Side-chain substitutions in a minibinder against a bacterial YHS domain-containing protein

The starting design was a 93-residue minibinder of three helices and a short strand, modelled against a bacterial YHS domain-containing protein. Its strand paired with a strand of the target, while its second and third helices lay across neighbouring helices and loops.

Target sequence: MKGDENDPDEFSVVENKKIYFCCGSCVSKFDENQAYYIKAIPELQKKFTDAELKKIGVDKVELLEQRFCPIYPERIINPNSKTIEYKGKTIYLWSSSAARRWARDADRYYEEAVNAGILK

Starting binder sequence: QRRIIREARRLFEEQMYERMRRIFQENNIPFPNEKDEQGEDEISFSLFIYSQYRELFSNYAEKYASQFSPEQIIERFFRQLEIIFRRRRRRRQ

A model of the two together, with the target as the first chain:
Amino acid sequence: MKGDENDPDEFSVVENKKIYFCCGSCVSKFDENQAYYIKAIPELQKKFTDAELKKIGVDKVELLEQRFCPIYPERIINPNSKTIEYKGKTIYLWSSSAARRWARDADRYYEEAVNAGILK
Amino acid sequence: QRRIIREARRLFEEQMYERMRRIFQENNIPFPNEKDEQGEDEISFSLFIYSQYRELFSNYAEKYASQFSPEQIIERFFRQLEIIFRRRRRRRQ
Repeated sequence: MKGDENDPDEFSVVENKKIYFCCGSCVSKFDENQAYYIKAIPELQKKFTDAELKKIGVDKVELLEQRFCPIYPERIINPNSKTIEYKGKTIYLWSSSAARRWARDADRYYEEAVNAGILK
Repeated sequence: QRRIIREARRLFEEQMYERMRRIFQENNIPFPNEKDEQGEDEISFSLFIYSQYRELFSNYAEKYASQFSPEQIIERFFRQLEIIFRRRRRRRQ
């Protein structure tokens, strides 16, 4: 599925706005973390009024320092994402699949993620 | 070094769309079309994900501005990003 087409069956509704996604796993993560993602993405946040943002709870969100999954770098992680401890740091990972891949070669994934600025 | 960071950010804005499009397409990740916005009550979430790389790049440029030219910073950033995205694919091998 190229980026020109959303799946019309993959959407979430927030304050009477439909938000379309390209896959169902994205809808699931978004629905579990609506306030977080709306806070994390200013262009999305701008689609809502201040009253709507407060109703959703966006004002109570504290963003994580990590933005992207180091295994699936197109995915924005959230506070409910899988975590793993590595050299005293908490690493957020998109899924159980990401956690299994990380565990098989953690030093290499960590080095590459730091080199790209995804991790510190 | 502020001049280097400012120029790197400017060049990044010029190249971001096409470079990210190529990376996503080469790795079979749907890439948002900036013209796919549907209206105020219908929103494509994917349109906004790639723009978050702007913040990532800005931090990268600050880290390397003392070492490299704006052009070098951009090329190095995308090269590192390509490594991570390609590793994403190698699960099948």

Nothing here was measured: the structures and the effects on binding were computed, and are best read as plausible estimates. Each mutant was built on, and compared with, the best design up to that point, termed the current lead. Substituted residues always belong to the binder, and their contact partners to the target.

1. Ile84→Glu replaced a third-helix residue resting on target Pro73 and Glu112, and Arg90→Gln one with no stable contact. Predicted binding was reduced. The binder shifted, Glu84 only grazed Ile71, and binder Phe24 and Ile29 left target Glu74. A carboxylate probably suited neither the nonpolar proline nor the acidic Glu112.

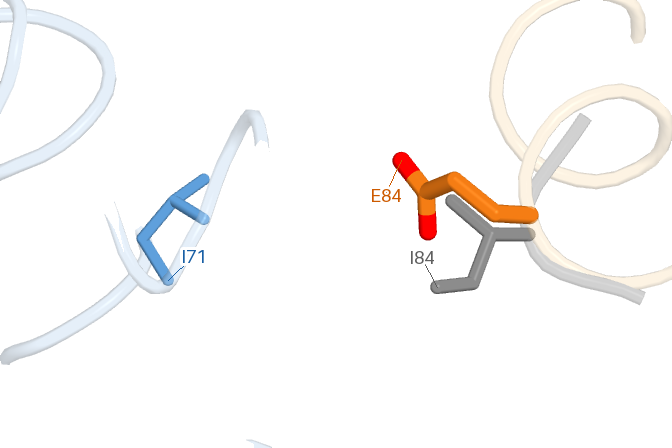
Ile84→Glu beside target Ile71, with the earlier binder laid onto the new pose (old side chain gray, new one orange, target residues blue). In every panel, a dashed line is a polar contact in that particular model; the text counts only contacts that most of the models share.

2. Glu40→Val altered a loop residue that brushed target Lys17, and Gln52→Phe a second-helix residue that hydrogen-bonded to Glu43 and Arg67 and lay against Phe68 and Ile76. Predicted affinity fell sharply. Val40 met Tyr20, while Phe52 lost the hydrogen bonds and sat among Ala40, Ile41, Arg67, Phe68 and Ile76. The ring may have been too bulky, although its effect was not isolated.

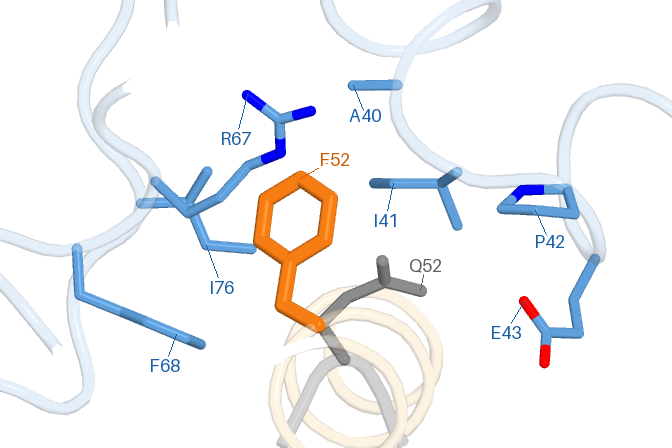
Gln52→Phe among target Ala40, Ile41, Arg67, Phe68 and Ile76.

3. This mutant combined Asp36→His, Asp41→Glu, Gln52→Asp and Arg88→Ile. Asp36 had lain near target Asp4, Asp41 had paired with the Lys18 backbone, Gln52 had bonded to Glu43 and Arg67, and Arg88 had formed a salt bridge with Glu74. The combination was predicted to be strongly deleterious. Those bonds disappeared, leaving Glu41 against Lys17, Asp52 against Phe68, and Ile88 against Ile71, Tyr72 and Arg101. Placing an acid near Glu43 possibly added to the cost.

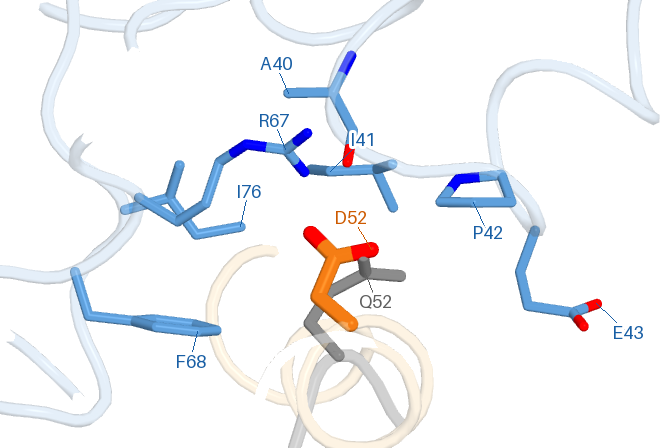
Gln52→Asp with target Ile41, Glu43, Arg67 and Phe68.

4. Leu56→Phe enlarged a side chain lying on target Gly117 and Ile118, and Phe85→Ile removed a ring from Pro73 and Glu74. The mutant was predicted to bind far worse. It could not be placed reliably on the target, so crowding at position 56 and lost packing at position 85 remained conjectures.

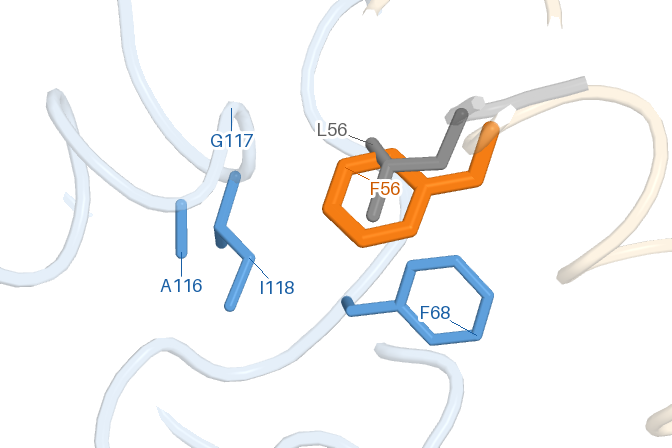
Leu56→Phe near target Phe68, Ala116, Gly117 and Ile118.

5. Ile43→Ser, Phe48→Thr, Ile49→Glu and Gln80→Met were introduced together. From the strand, Ile43 had contacted target Lys17, Ile19, Leu44 and Lys47. Phe48 had covered Ile41 and Glu43, Ile49 had skimmed Phe68 and Glu74, and Gln80 had met Asn115 and Ala116. Predicted binding was greatly reduced, and no dependable arrangement emerged. Turning several hydrophobic residues polar probably removed much of the buried surface.

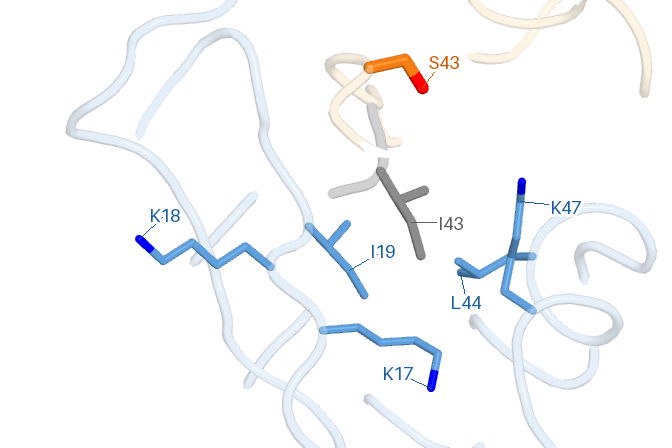
Ile43→Ser, laid onto the earlier pose, with target Lys17, Ile19, Leu44 and Lys47.

6. The next substitutions were Phe45→Gln, Gln52→Met, Glu55→Ala and Ile84→Arg. Phe45 had occupied a pocket formed by target Ile19, Phe21, Phe30, Ile41 and Leu44, Gln52 and Glu55 had both engaged Arg67, and Ile84 had touched Pro73 and Glu112. Predicted affinity fell steeply, and the binder's position became uncertain. A polar amide in so hydrophobic a pocket was one plausible cause.

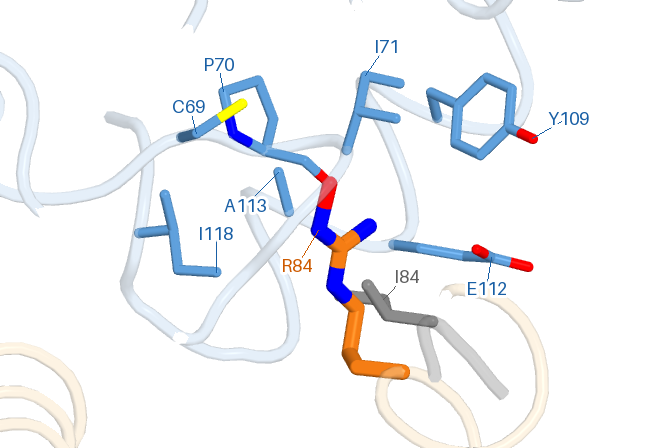
Ile84→Arg with target Pro70, Ile71, Tyr109 and Glu112.

7. Phe31→Tyr changed a loop residue whose backbone bonded to target Gly3, and Ser51→Arg a helical residue hydrogen-bonded to Glu43. The pair was predicted to be deleterious. Tyr31 scarcely reached Asp4, and Arg51 leaned on Glu43 without forming a salt bridge. Opposite charge alone apparently did not replace a well-placed hydrogen bond.

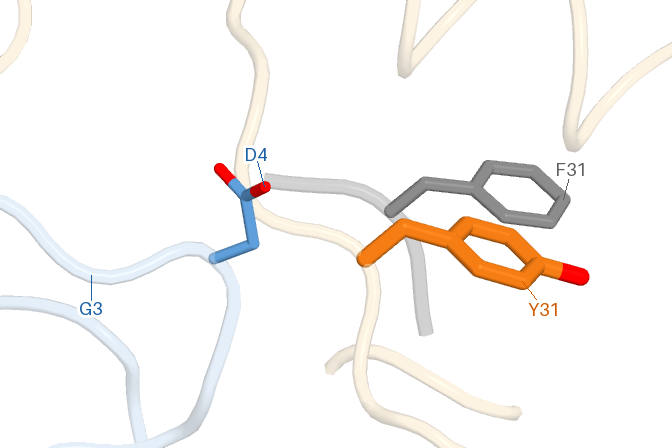
Phe31→Tyr beside target Gly3 and Asp4.

8. This mutant carried Glu37→Trp, Glu40→Gln, Phe45→Tyr and Phe85→Glu. Glu37 had formed a salt bridge with target Lys47, Glu40 had brushed Lys17, Phe45 had filled the hydrophobic pocket, and Phe85 had covered Pro73 and Glu74. Predicted binding was much reduced. No trustworthy complex was obtained, but a buried hydroxyl at position 45 or an acid facing Glu74 could have contributed.

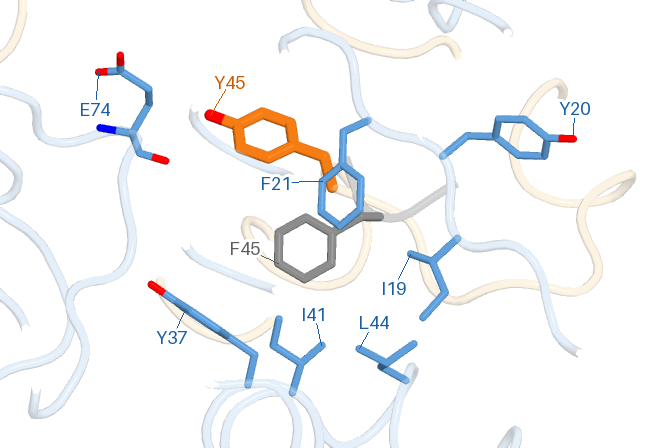
Phe45→Tyr, laid onto the earlier pose, with target Ile19, Phe21, Tyr37, Ile41 and Leu44.

9. Ile43→Lys and Phe45→Met replaced residues that shared target Ile19 and Leu44 and made backbone bonds to the target strand. The mutant was predicted to bind worse. The binder moved, neither new residue held a contact, and even the distant binder Arg87 lost Arg101, Arg108 and Tyr109. The original pair therefore seemed to position the whole binder.

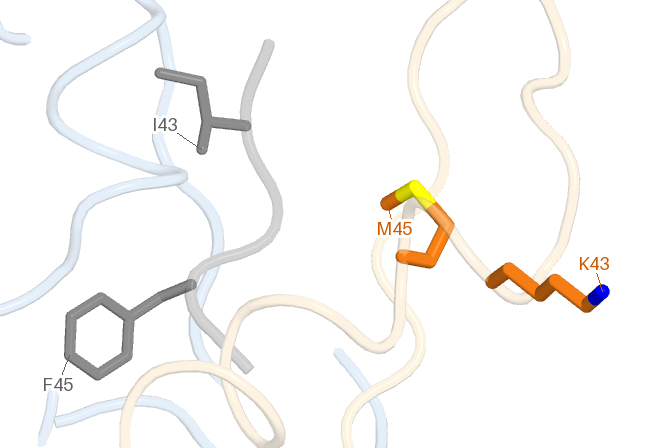
Ile43→Lys and Phe45→Met, with the earlier binder laid onto the new pose and no target residue near enough to draw.

10. Phe48→Tyr added a hydroxyl to a ring lying on target Ile41 and Glu43, and Lys63→Arg changed a residue with no lasting partner. Predicted affinity rose, and this mutant became the current lead. Tyr48 kept its packing and hydrogen-bonded to Lys47, while Arg63 bonded to the Val114 backbone. Either conservative substitution may have helped, since each added a polar contact at little apparent cost.

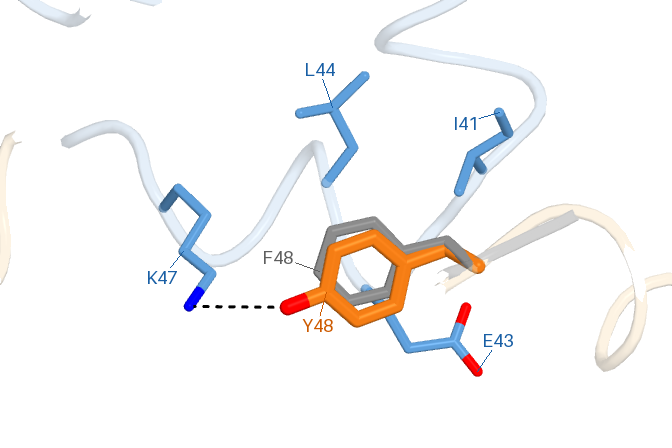
Phe48→Tyr with target Ile41, Glu43, Leu44 and Lys47.

11. Gln52→Lys was paired with Gln80→Asn. In the current lead, Gln52 lay against target Ile41, Phe68 and Ile76 and bonded to Glu43, while Gln80 touched Asn115 and Ala116. The substitutions were predicted to be highly deleterious, and no convincing placement was found. Lysine would presumably have brought a positive charge into a largely nonpolar site beside target Arg67.

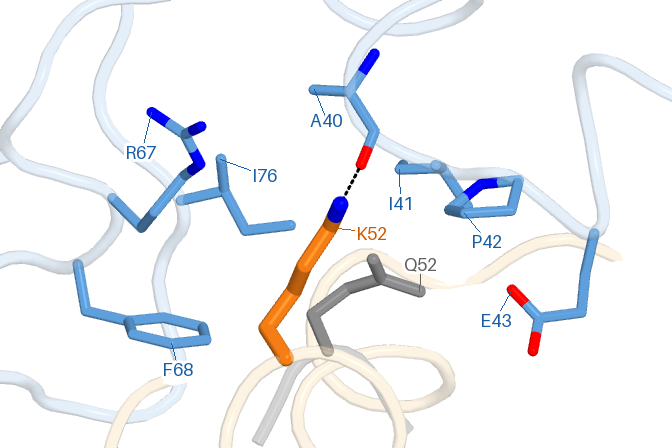
Gln52→Lys among target Ile41, Glu43, Arg67, Phe68 and Ile76.

12. Phe31→Ser removed a ring that by now had no regular contact, and Ser44→Glu changed a strand residue hydrogen-bonded to target Asn6. Predicted binding was essentially unchanged, and the current lead was retained. Ser31 grazed Gly3 and Asp4, and Glu44 preserved the bond to Asn6, suggesting that both positions had some latitude.

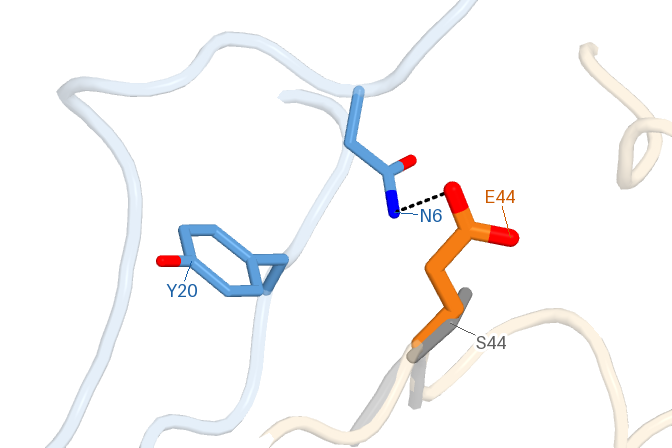
Ser44→Glu beside target Asn6 and Tyr20.

13. Gln52→Leu replaced the amide that bonded to target Glu43 amid Ile41, Phe68 and Ile76, and Leu56→Val shortened the side chain on Gly117 and Ile118. The mutant was predicted to bind better, and both substitutions were carried forward. Leu52 nestled against Ile41, Arg67, Phe68 and Ile76, and Val56 against Phe68 and Gly117. Binder Arg63 gained a bond to the Leu119 backbone, although binder Tyr48 lost Lys47. Compact aliphatic side chains probably fitted the surface around Phe68 well enough to outweigh the lost hydrogen bonds.

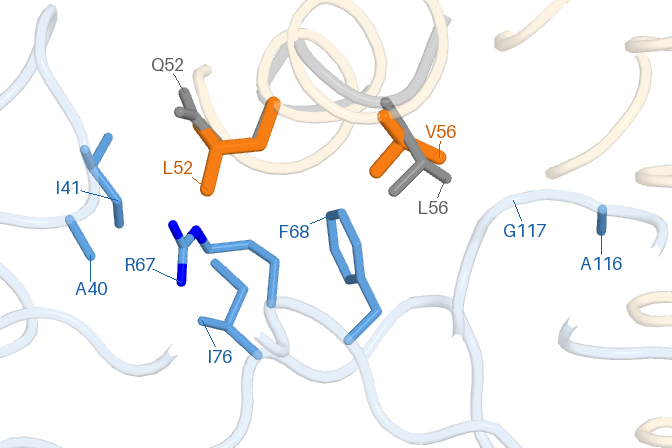
Gln52→Leu and Leu56→Val with target Ile41, Arg67, Phe68, Ile76 and Gly117.

14. Pro30→Glu and Glu40→Leu altered loop residues that had respectively rested on target Glu5 and brushed Lys17. Predicted affinity fell. Glu30 made only a glancing contact with Cys22, as did Leu40 with Lys47. Losing proline may have loosened the loop while adding negative charge near an acidic stretch of the target.

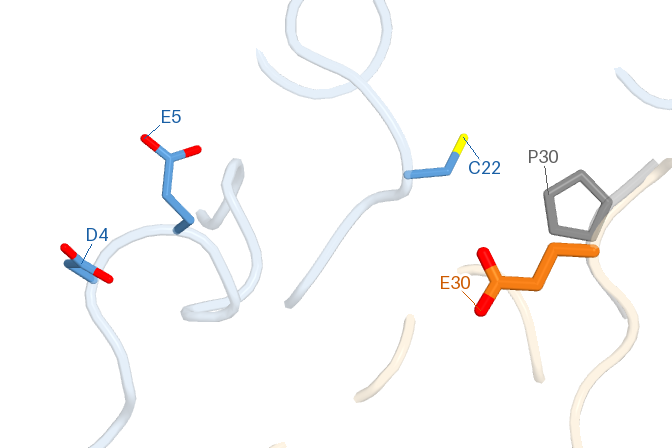
Pro30→Glu near target Asp4, Glu5 and Cys22.

15. Asp41→Leu changed a residue paired with the target Lys18 backbone, and Arg87→Asp reversed a charge that bridged to Glu112 but lay close to Arg108. The pair was predicted to be roughly neutral and was not kept. Leu41 retained the backbone bond, while Asp87 formed salt bridges with Arg101 and Arg108 but now faced Glu112. In this mixed patch, either charge apparently met both attraction and repulsion.

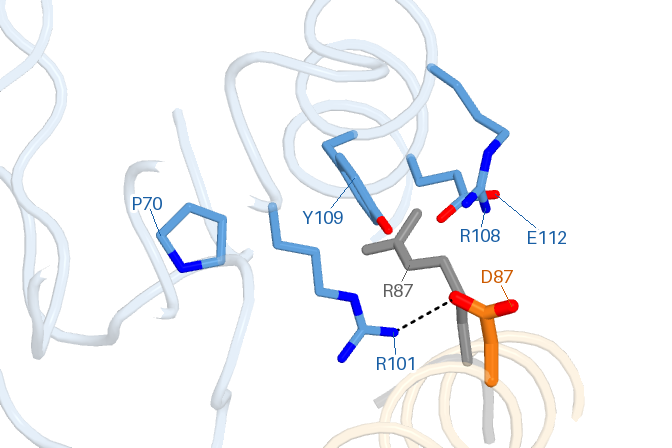
Arg87→Asp with target Arg101, Arg108, Tyr109 and Glu112.

16. Glu42→Gln neutralised a strand residue lying on target Tyr20, and Arg63→Phe replaced the side chain bonded to the Val114 and Leu119 backbones. Predicted binding was severely reduced. Gln42 stayed on Tyr20, but Phe63 found no partner, and binder Asp41 and Ile43 lost their backbone bonds to Lys18. The ring's inability to donate hydrogen bonds and the weakened strand pairing probably both mattered.

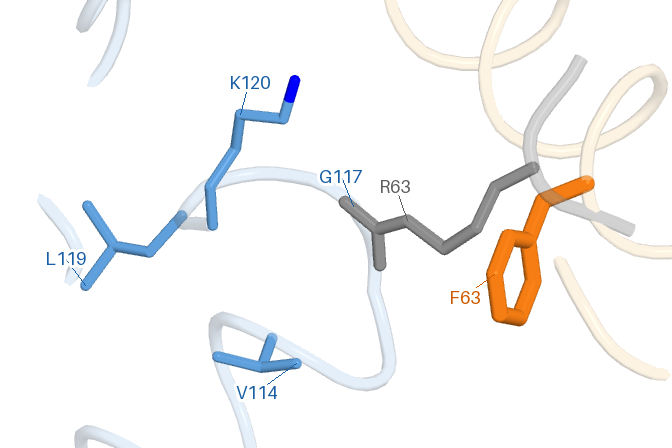
Arg63→Phe near target Val114, Gly117, Leu119 and Lys120.

17. Phe24→Tyr, Asp36→Leu, Arg88→Ser and Arg91→Gln came together. Phe24 had touched target Glu74, and Arg88 had bridged to it while lying across Tyr72 and Pro73. Asp36 and Arg91 had no persistent contacts. Predicted binding was improved, and the mutant became the current lead. Tyr24 remained on Glu74, and Leu36 skimmed the target's N-terminus. Ser88 bonded to the Ile71 backbone, as binder Arg87 now did too, and Gln91 hydrogen-bonded with Arg101 and Tyr109. Smaller, neutral residues may have let this arginine-rich helix settle beside target Arg101, although no substitution was tested alone.

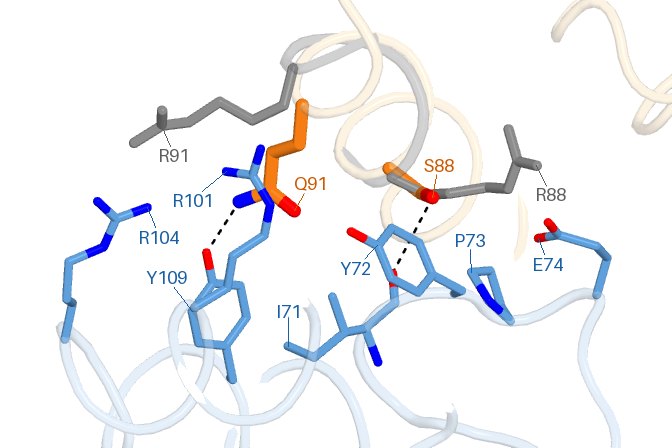
Arg88→Ser and Arg91→Gln with target Ile71, Pro73, Glu74, Arg101 and Tyr109.

18. Phe45→Trp enlarged the ring in the target's hydrophobic pocket, and Leu81→Phe a side chain that lightly touched Ala116 and Ile118. The mutant was predicted to bind much worse. Trp45 kept the backbone bond to Tyr20 and most pocket contacts but lost Ile19, and Phe81 had no stable partner. Binder Tyr24 and Ile29 also left Glu74. The indole possibly fitted only by disturbing other parts of the interface.

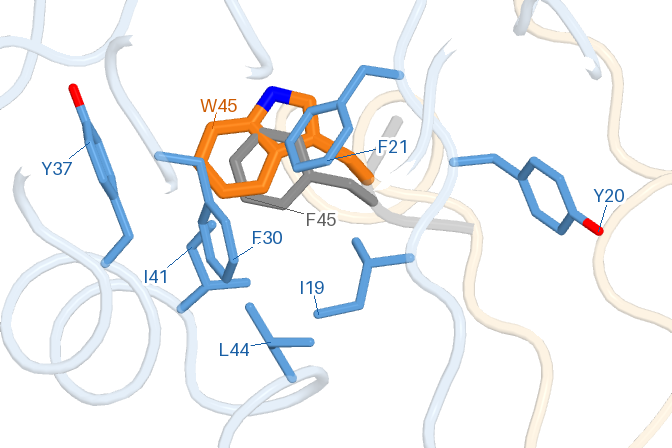
Phe45→Trp among target Ile19, Phe21, Phe30, Tyr37, Ile41 and Leu44.

19. Lys35→Arg changed a loop residue without a consistent contact, and Val56→Trp a residue seated on target Phe68 and Gly117. Predicted affinity fell markedly. Arg35 remained free, while Trp56 added Ile118 and a bond to the Ala116 backbone. Along the same helix, however, binder Tyr48 lost Ile41, and binder Ser51 and Tyr53 lost their hydrogen bonds to Glu43 and Pro73. The large ring probably gained its contacts by wedging its neighbours away.

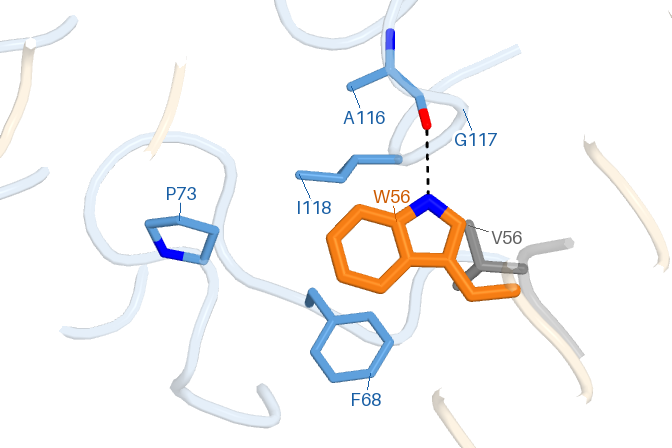
Val56→Trp with target Phe68, Pro73, Ala116, Gly117 and Ile118.

The best design was mutant 17, which carried Phe24→Tyr, Asp36→Leu, Phe48→Tyr, Gln52→Leu, Leu56→Val, Lys63→Arg, Arg88→Ser and Arg91→Gln. It was predicted to bind far better than the starting design, and its interface was modelled with confidence.

Final binder sequence: QRRIIREARRLFEEQMYERMRRIYQENNIPFPNEKLEQGEDEISFSLYIYSLYREVFSNYAERYASQFSPEQIIERFFRQLEIIFRRSRRQRQ

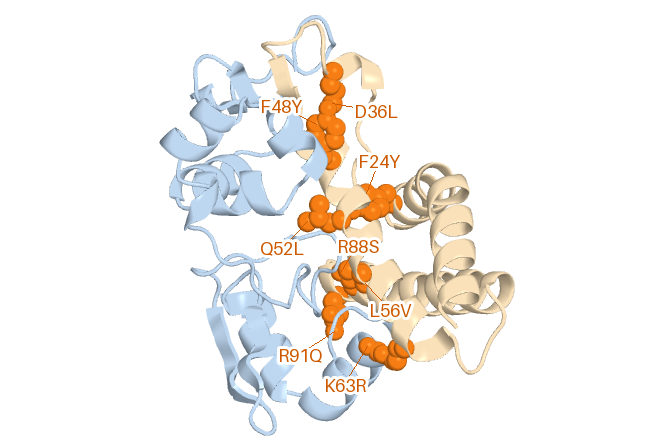
The final complex, with the target pale blue, the binder pale orange and side chains that differ from the start as orange spheres.

Overall, the predictions favoured a binder whose backbone paired with target Lys18 and Tyr20, with binder Ile43 and Phe45 anchored in the adjoining hydrophobic surface. Every mutant that altered either anchor fared worse, although always with other substitutions present. Along the binder's second helix, they favoured tyrosine at 48, a small hydrogen-bonding residue at 51, leucine at 52 together with valine at 56 around target Phe68, and arginine at 63 to reach the backbone near the target's C-terminus. On the third helix, they favoured hydrophobic residues at 84 and 85 over target Pro73, and neutral polar residues at 88 and 91. Binder positions 44 and 87 appeared more permissive.

The predictions argued against charged or aromatic residues at binder position 52, large rings at 56 and 63, acids at 84 and 85, and polar or oversized replacements for the anchors. Extra contacts from a larger side chain were a poor guide to predicted affinity when the rest of the interface lost its own.